The target is ribonuclease VapC from a Caldilineaceae bacterium.

Target sequence: MADSRICVDTDIVVDYLQGKHDAFINAILRFDACITSITLFELESVATLTTRQTQLLYQVYLAVNTLPFDDEAARHTARIMKEHRANERQLGLNDALVAGICVAAQVPLLTRKVRSFRYVEDLQVITPEDLAEI

Starting minibinder: MAKKTRFERIVAFLAGLMAMAPPEQRKYFERIMDFARKNPGNIDEFVEYAMEVLEEMARDAAEKAQ

Folding the sequences together gives this model.
């Protein structure tokens, strides 16, 4: 059954806008694809998109549900950041927010940034290469 | 107001791609859209068919590039 959710990170959507289509298309065909509200914020903050990229982005928004940054996500984000600080490990704020949302929703994250998330132990990270082997 | 189902979201996405597609690719999307119209709500069969047609499109494009 192809009802499992997957959360698509910003880098995968940007790849799609730049003509590297396969990972995003595989995600929506093989899974119930989501983005986080943080990814939405990041995509809306892009200063310059071509007309074609704007059209592609609109299609992305039609294809996915958006996972919210709610109370549970906030608590997980805070926990993740405290754990990283306590162990002198680095995780950027936006990545911590994305991780907290995915953990709260119990959804794996599709991203190329495996090193960024390597210490978030309760987050399943899937790469484009992993997705192609499924 | 019900949210769109996964089936409806994929159909909307592929219809958008069809509208943007070069003429030589339109026939593949038209086959996918025809399947969706004839088989509404059957997500498993639809995604399997869509993947097969998109793979066919990729193979045909690769053969032309040779």
């Amino acid at each position: 059954m192809a009802d499992s959710r997957i959360c698509v990170d910003t880098d995968i959507v940007v790849d799609y806008l730049q003509g590297k289509h396969d990972a995003f298309i595989n995600a929506i065909l093989r899974f119930d694809a989501c983005i986080t509200s943080i990814t939405l914020f990041e995509l809306e903050s892009v200063a310059t998109l071509t007309t074609r990229q704007t059209q592609l982005l609109y299609q992305v928004y039609l294809a996915v549900n958006t996972l919210p940054f709610d109370d549970e996500a906030a608590r997980h984000t805070a926990r993740i950041m405290k754990e990283h600080r306590a162990n002198e490990r680095q995780l950027g704020l936006n990545d911590a927010l994305v991780a907290g949302i995915c953990v709260a929703a119990q959804v794996p994250l599709l991203t190329r940034k495996v090193r960024s998330f390597r210490y978030v132990e309760d987050l399943q990270v899937i790469t484009p290469e992993d997705l192609a082997e499924i | 107001m019900a949210k769109k189902t996964r089936f409806e979201r994929i159909v909307a996405f592929l219809a958008g791609l069809m509208a943007m597609a070069p003429p030589e690719q339109r026939k593949y999307f038209e086959r996918i859209m025809d399947f969706a119209r004839k088989n509404p709500g059957n997500i498993d069969e639809f995604v399997e068919y869509a993947m097969e047609v998109l793979e066919e499109m990729a193979r045909d494009a690769a053969e032309k590039a040779q």

All structures and binding effects here come from computation, not measurement.

Problem: Say whether changing the binder's Ile10 to Val and Met51 to Arg raises predicted binding.

Solution: It does. In the binder's first helix, Val10 packs against target Ile28, which Ile10 only grazed, and binder Arg6 gains a hydrogen bond to that residue's backbone. In the third helix, Arg51 keeps methionine's contact with target Leu29 but brings a like charge near Arg30. Neither change is tested alone. This mutant becomes the parent, the design that further changes build on.

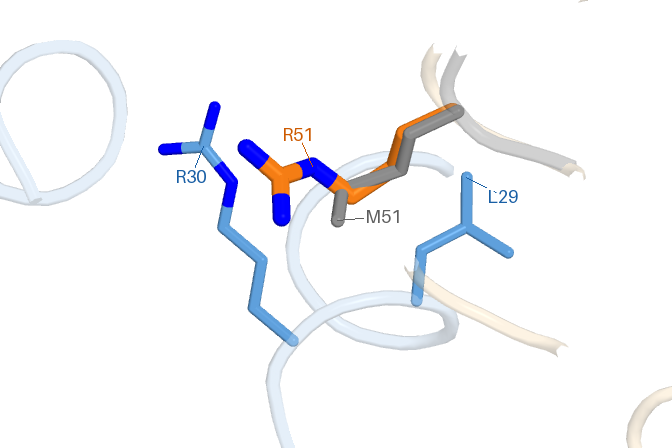
Met51 to Arg beside target Leu29 and Arg30, with the old side chain gray, the new one orange and target residues blue. These views use one predicted model apiece and draw its polar contacts as dashes; a bond that most other predictions lack is treated as absent in the text.

Problem: Is Val10 to Trp, Phe13 to Arg and Ala50 to Asp an upgrade over the parent?

Solution: No, it is a large predicted downgrade, with no reliable bound structure. Phe13, in the first helix, lay against target Tyr16, Phe24, Ile25, Ile28, Gln59 and Ala63. That mostly greasy patch probably suits a charge poorly, though the other changes may also hurt.

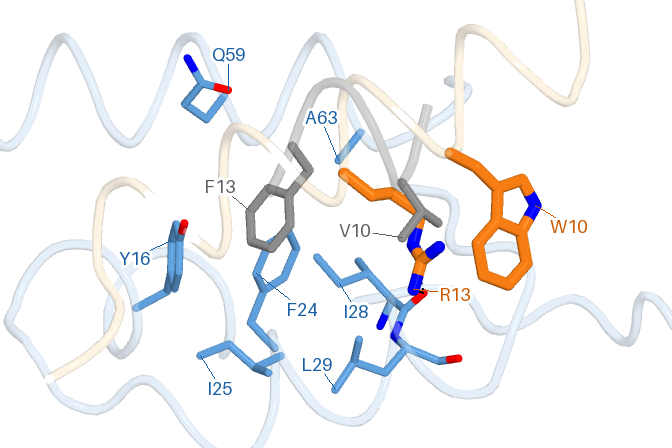
Phe13 to Arg and Val10 to Trp near target Tyr16, Phe24 and Ile28.

Problem: What do Lys4 to Arg, Phe13 to Met and Val47 to Pro do to the complex's strength?

Solution: They weaken it greatly in the prediction. Arg4, in a loop, gains a hydrogen bond to the backbone of target Leu62, but Met13 loses the ring's contacts with target Tyr16, Phe24 and Ile25. Pro47 still touches target Leu29, yet may distort the third helix.

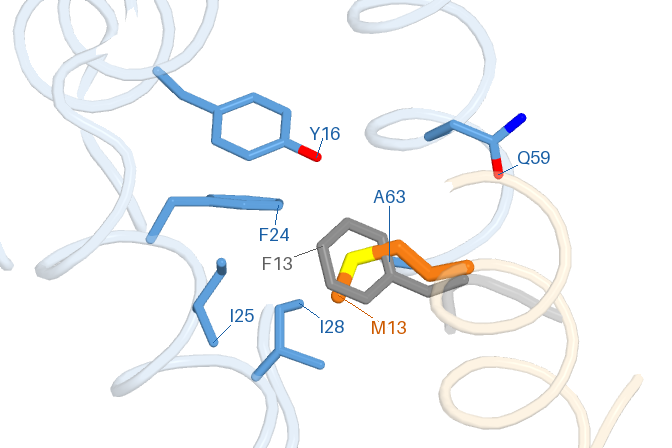
Phe13 to Met among target Tyr16, Phe24, Ile25 and Ile28.

Problem: Say whether Val10 to Ile, Leu17 to Tyr and Leu54 to Phe raise predicted binding.

Solution: They don't; they lower it. Both rings add contacts where leucine had few: Tyr17 packs on target Tyr16 and His21, hydrogen bonding to the latter, and Phe54 meets target Ile25 and Leu29. Ile10, however, loosens the packing on target Ile28, which may outweigh those gains.

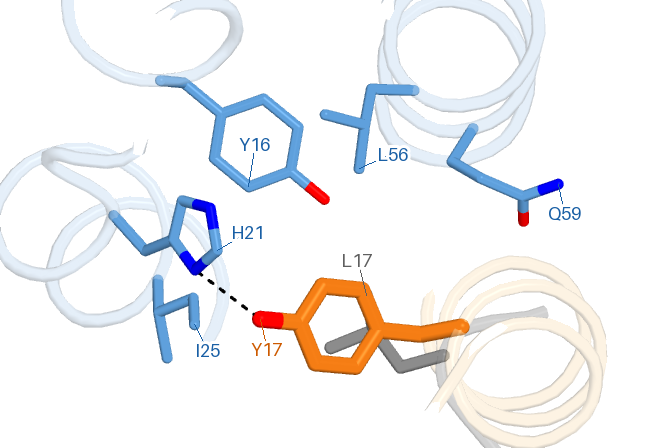
Leu17 to Tyr beside target Tyr16 and His21.

Problem: Is Met20 to Leu with Leu54 to Ala an upgrade?

Solution: No, the model makes it a steep downgrade. Met20, in the first helix, rested against target Arg52, Gln55 and Leu56, which the shorter, branched leucine hardly reaches. Ala54 gives up faint contact with target Ile25 and Leu29. Either loss could matter.

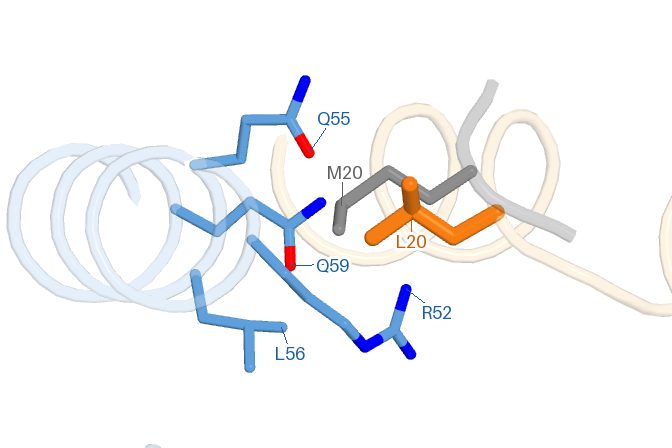
Met20 to Leu near target Arg52, Gln55 and Leu56.

Problem: What do Val10 to Tyr and Val47 to His do to the complex?

Solution: They sharply weaken predicted binding, leaving no trustworthy pose. The valines packed against target Ile28 and Leu29, respectively, and rings may be too bulky there.

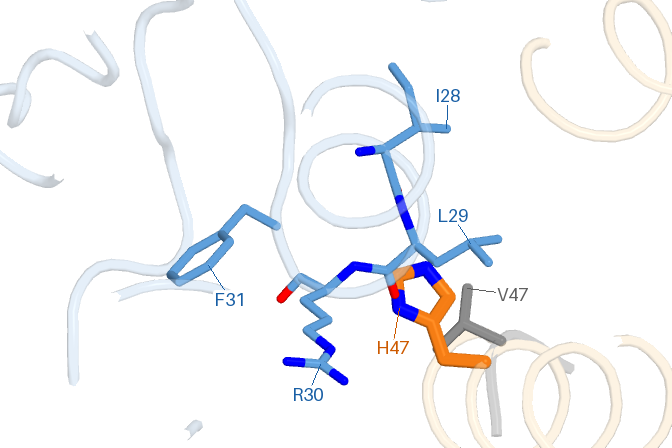
Val47 to His, laid onto the parent's pose, near target Leu29 and Arg30.

Problem: Say whether Lys4 to Arg, Leu17 to Met and Ala61 to Met raise predicted binding.

Solution: They do. Where lysine only brushed target Leu62, Arg4 packs against it and hydrogen bonds to its backbone. Flexible Met17 settles on target Ile25, which leucine scarcely touched. Position 61 has no lasting target contact before or after. The first two changes offer plausible reasons, though neither is isolated. This mutant is the new parent.

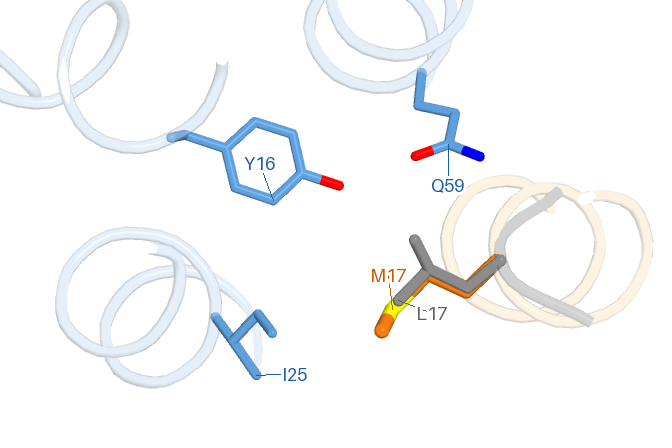
Leu17 to Met near target Tyr16, Ile25 and Gln59.

Problem: Is Arg6 to Asp, Val10 to Thr and Phe13 to Leu an upgrade?

Solution: No, it is a severe predicted downgrade, without a dependable pose. Arg6 donated hydrogen bonds to the backbone of target Ile28, Leu29 and Phe31. Aspartate cannot, and it may repel target Asp32. The other changes make position 10 more polar and position 13 smaller, so the blame may be shared.

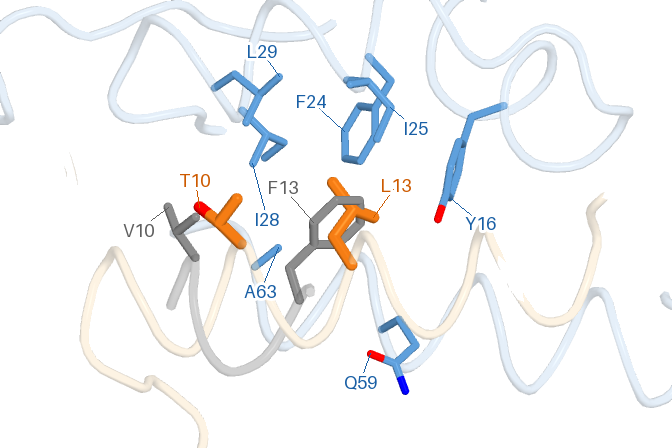
Phe13 to Leu and Val10 to Thr near target Phe24, Ile25 and Ile28.

Problem: What do Val47 to Ala, Glu48 to Lys and Lys64 to Arg do to predicted strength?

Solution: Nothing notable, so the parent stays. Ala47 still packs on target Leu29, while positions 48 and 64 stay clear of the target. Binder Arg51 gains a hydrogen bond to that leucine's backbone, without evident benefit.

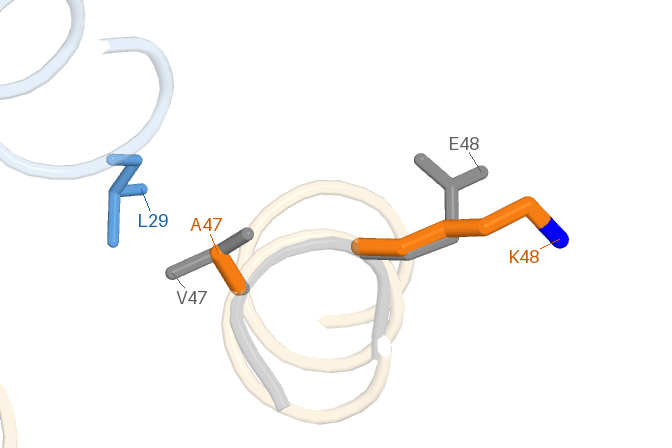
Val47 to Ala and Glu48 to Lys, with target Leu29.

Problem: Say whether Val47 to Ala with Leu54 to Tyr raises predicted binding.

Solution: It doesn't; it lowers it. Tyr54 packs on target Ile25 more than leucine did, but Ala47 now only skims target Leu29. Since the previous mutant tolerated Ala47, suspicion falls on the tyrosine or the combination.

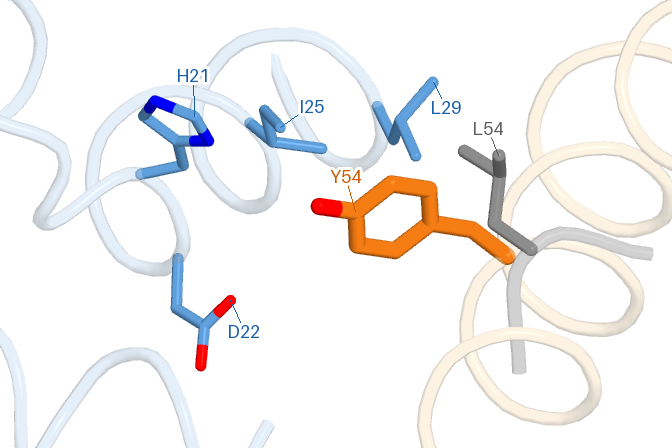
Leu54 to Tyr near target Ile25 and Leu29.

Problem: Is Arg6 to Leu with Asp44 to Met an upgrade?

Solution: No, it is a computed downgrade. Leu6 touches target Ala2 and Asp32 but cannot make arginine's hydrogen bonds, a likely cost. Met44 gains contact with target Ala2, while binder Ala12 slips off target Leu62.

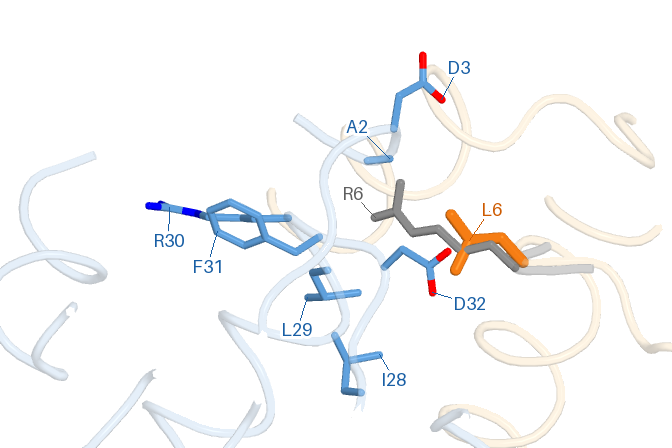
Arg6 to Leu near target Ala2, Phe31 and Asp32.

Problem: What do Lys27 to Pro, Val47 to Ala and Glu55 to Ala do to the complex?

Solution: Little, by prediction, and the parent stays. Positions 27 and 55 lie off the interface, and Ala47 keeps contact with target Leu29. Binder Arg6 loses its hydrogen bond to target Ile28, apparently at little cost.

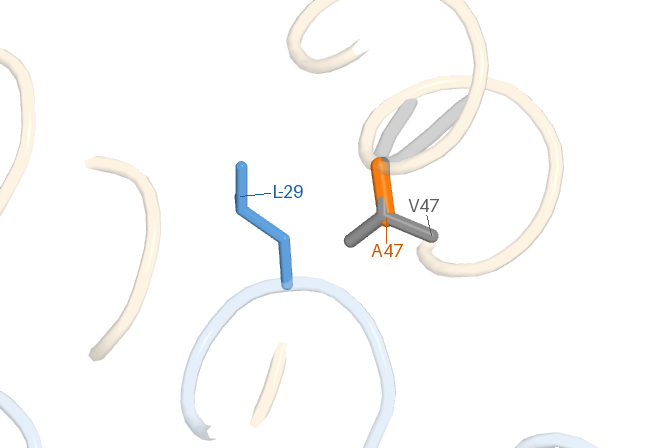
Val47 to Ala beside target Leu29.

Problem: Say whether Lys27 to Pro with Asp44 to Asn raises predicted binding.

Solution: It doesn't; binding is flat. Neither original residue holds the target steadily. Pro27, in the second helix, doesn't either, and Asn44 merely brushes target Ala2.

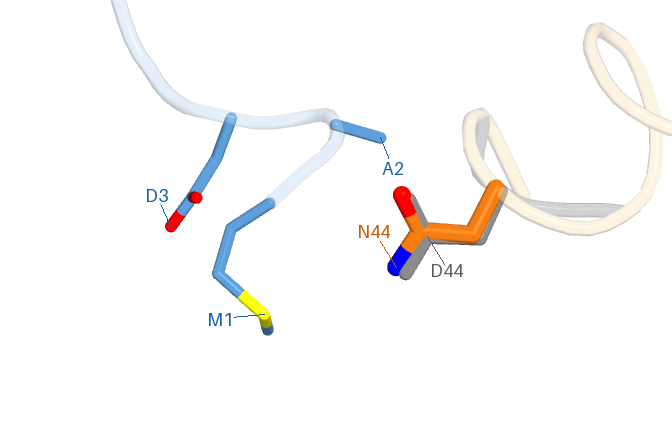
Asp44 to Asn near target Met1, Ala2 and Asp3.

Problem: Is Arg9 to Lys, Val10 to Tyr and Leu54 to Met an upgrade?

Solution: No, predicted binding falls far, and no convincing pose emerges. Arg9, in the first helix, formed a salt bridge with target Asp32 and a hydrogen bond to the backbone of target Ala63. Lysine keeps the charge but may not span both. Tyr10, seen in an earlier failure, is also suspect.

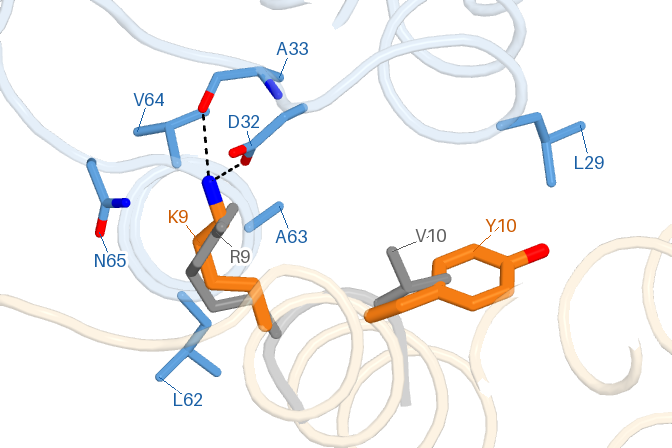
Arg9 to Lys and Val10 to Tyr near target Leu29, Asp32 and Ala63.

Problem: What do Arg6 to Asp, Arg9 to His and Val47 to Thr do to the complex?

Solution: They weaken it drastically in the model, which finds no reliable pose. Both arginines beside target Asp32 are gone, probably taking their hydrogen bonds and charge attraction with them. Thr47 also puts a polar group where valine met target Leu29.

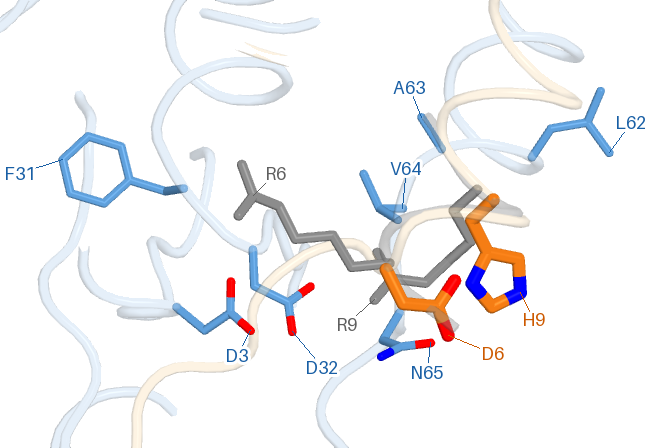
Arg6 to Asp and Arg9 to His, laid onto the parent's pose, near target Phe31, Asp32 and Ala63.

Problem: Say whether Arg4 to Leu with Val47 to Lys raises predicted binding.

Solution: It doesn't; it lowers it greatly. Lys47 and binder Arg6 gain salt bridges to target Asp3 and Asp32, respectively. But Leu4 and binder Ala12 lose hold of target Leu62, and Arg6 loses its hydrogen bond to target Leu29 and its packing on Phe31. The new charge pairs apparently cannot compensate.

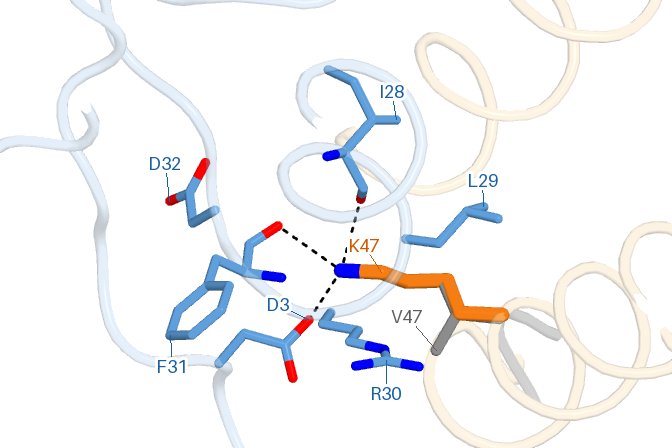
Val47 to Lys near target Asp3, Leu29 and Arg30.

Problem: Is Arg9 to Trp with Phe13 to Met an upgrade?

Solution: No, it is a large predicted downgrade, with no credible bound structure. Tryptophan cannot form a salt bridge with target Asp32, and methionine earlier covered less of the greasy patch than Phe13. Both may contribute.

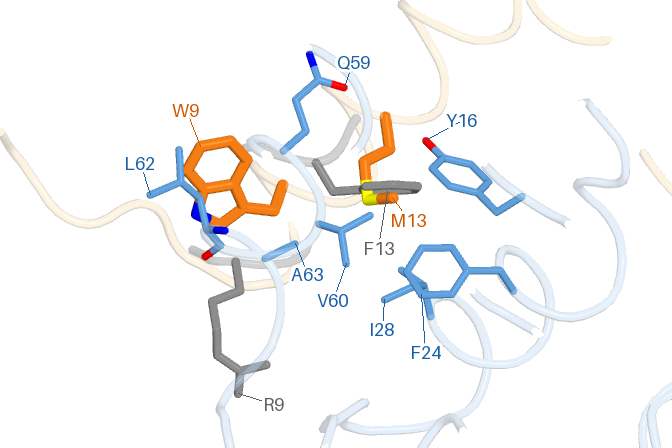
Phe13 to Met and Arg9 to Trp near target Phe24, Ile28 and Ala63.

The best design carries Lys4 to Arg, Ile10 to Val, Leu17 to Met, Met51 to Arg and Ala61 to Met. It is predicted to bind better than the start, with a confidently modelled interface.

Final sequence: MAKRTRFERVVAFLAGMMAMAPPEQRKYFERIMDFARKNPGNIDEFVEYAREVLEEMARDMAEKAQ

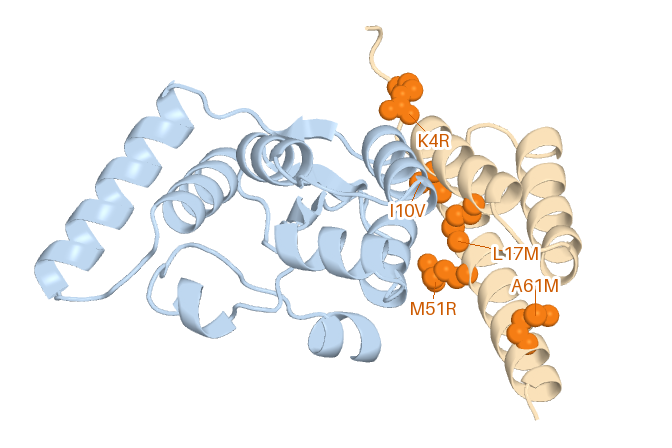
The final complex, with the target pale blue, the binder pale orange and side chains that differ from the start as orange spheres.

Because changes came in groups, lessons about single positions are inferences. The predictions favor a first helix with an aromatic Phe13 on the patch around target Phe24, Ile25 and Ile28, a small, nonpolar Val10 against target Ile28, and flexible methionines at 17 and 20 reaching target Ile25 and Leu56. They favor arginines at 4, 6 and 9 to bond with the target's backbone, with Arg9 also pairing with target Asp32. In the third helix, valine or alanine at 47 suits target Leu29, while 27, 48, 55 and 64, off the interface, tolerate the changes tried. The predictions argue against replacing Phe13, Met20 or those arginines, against rings at 10 or 54, and against proline or polar side chains at 47.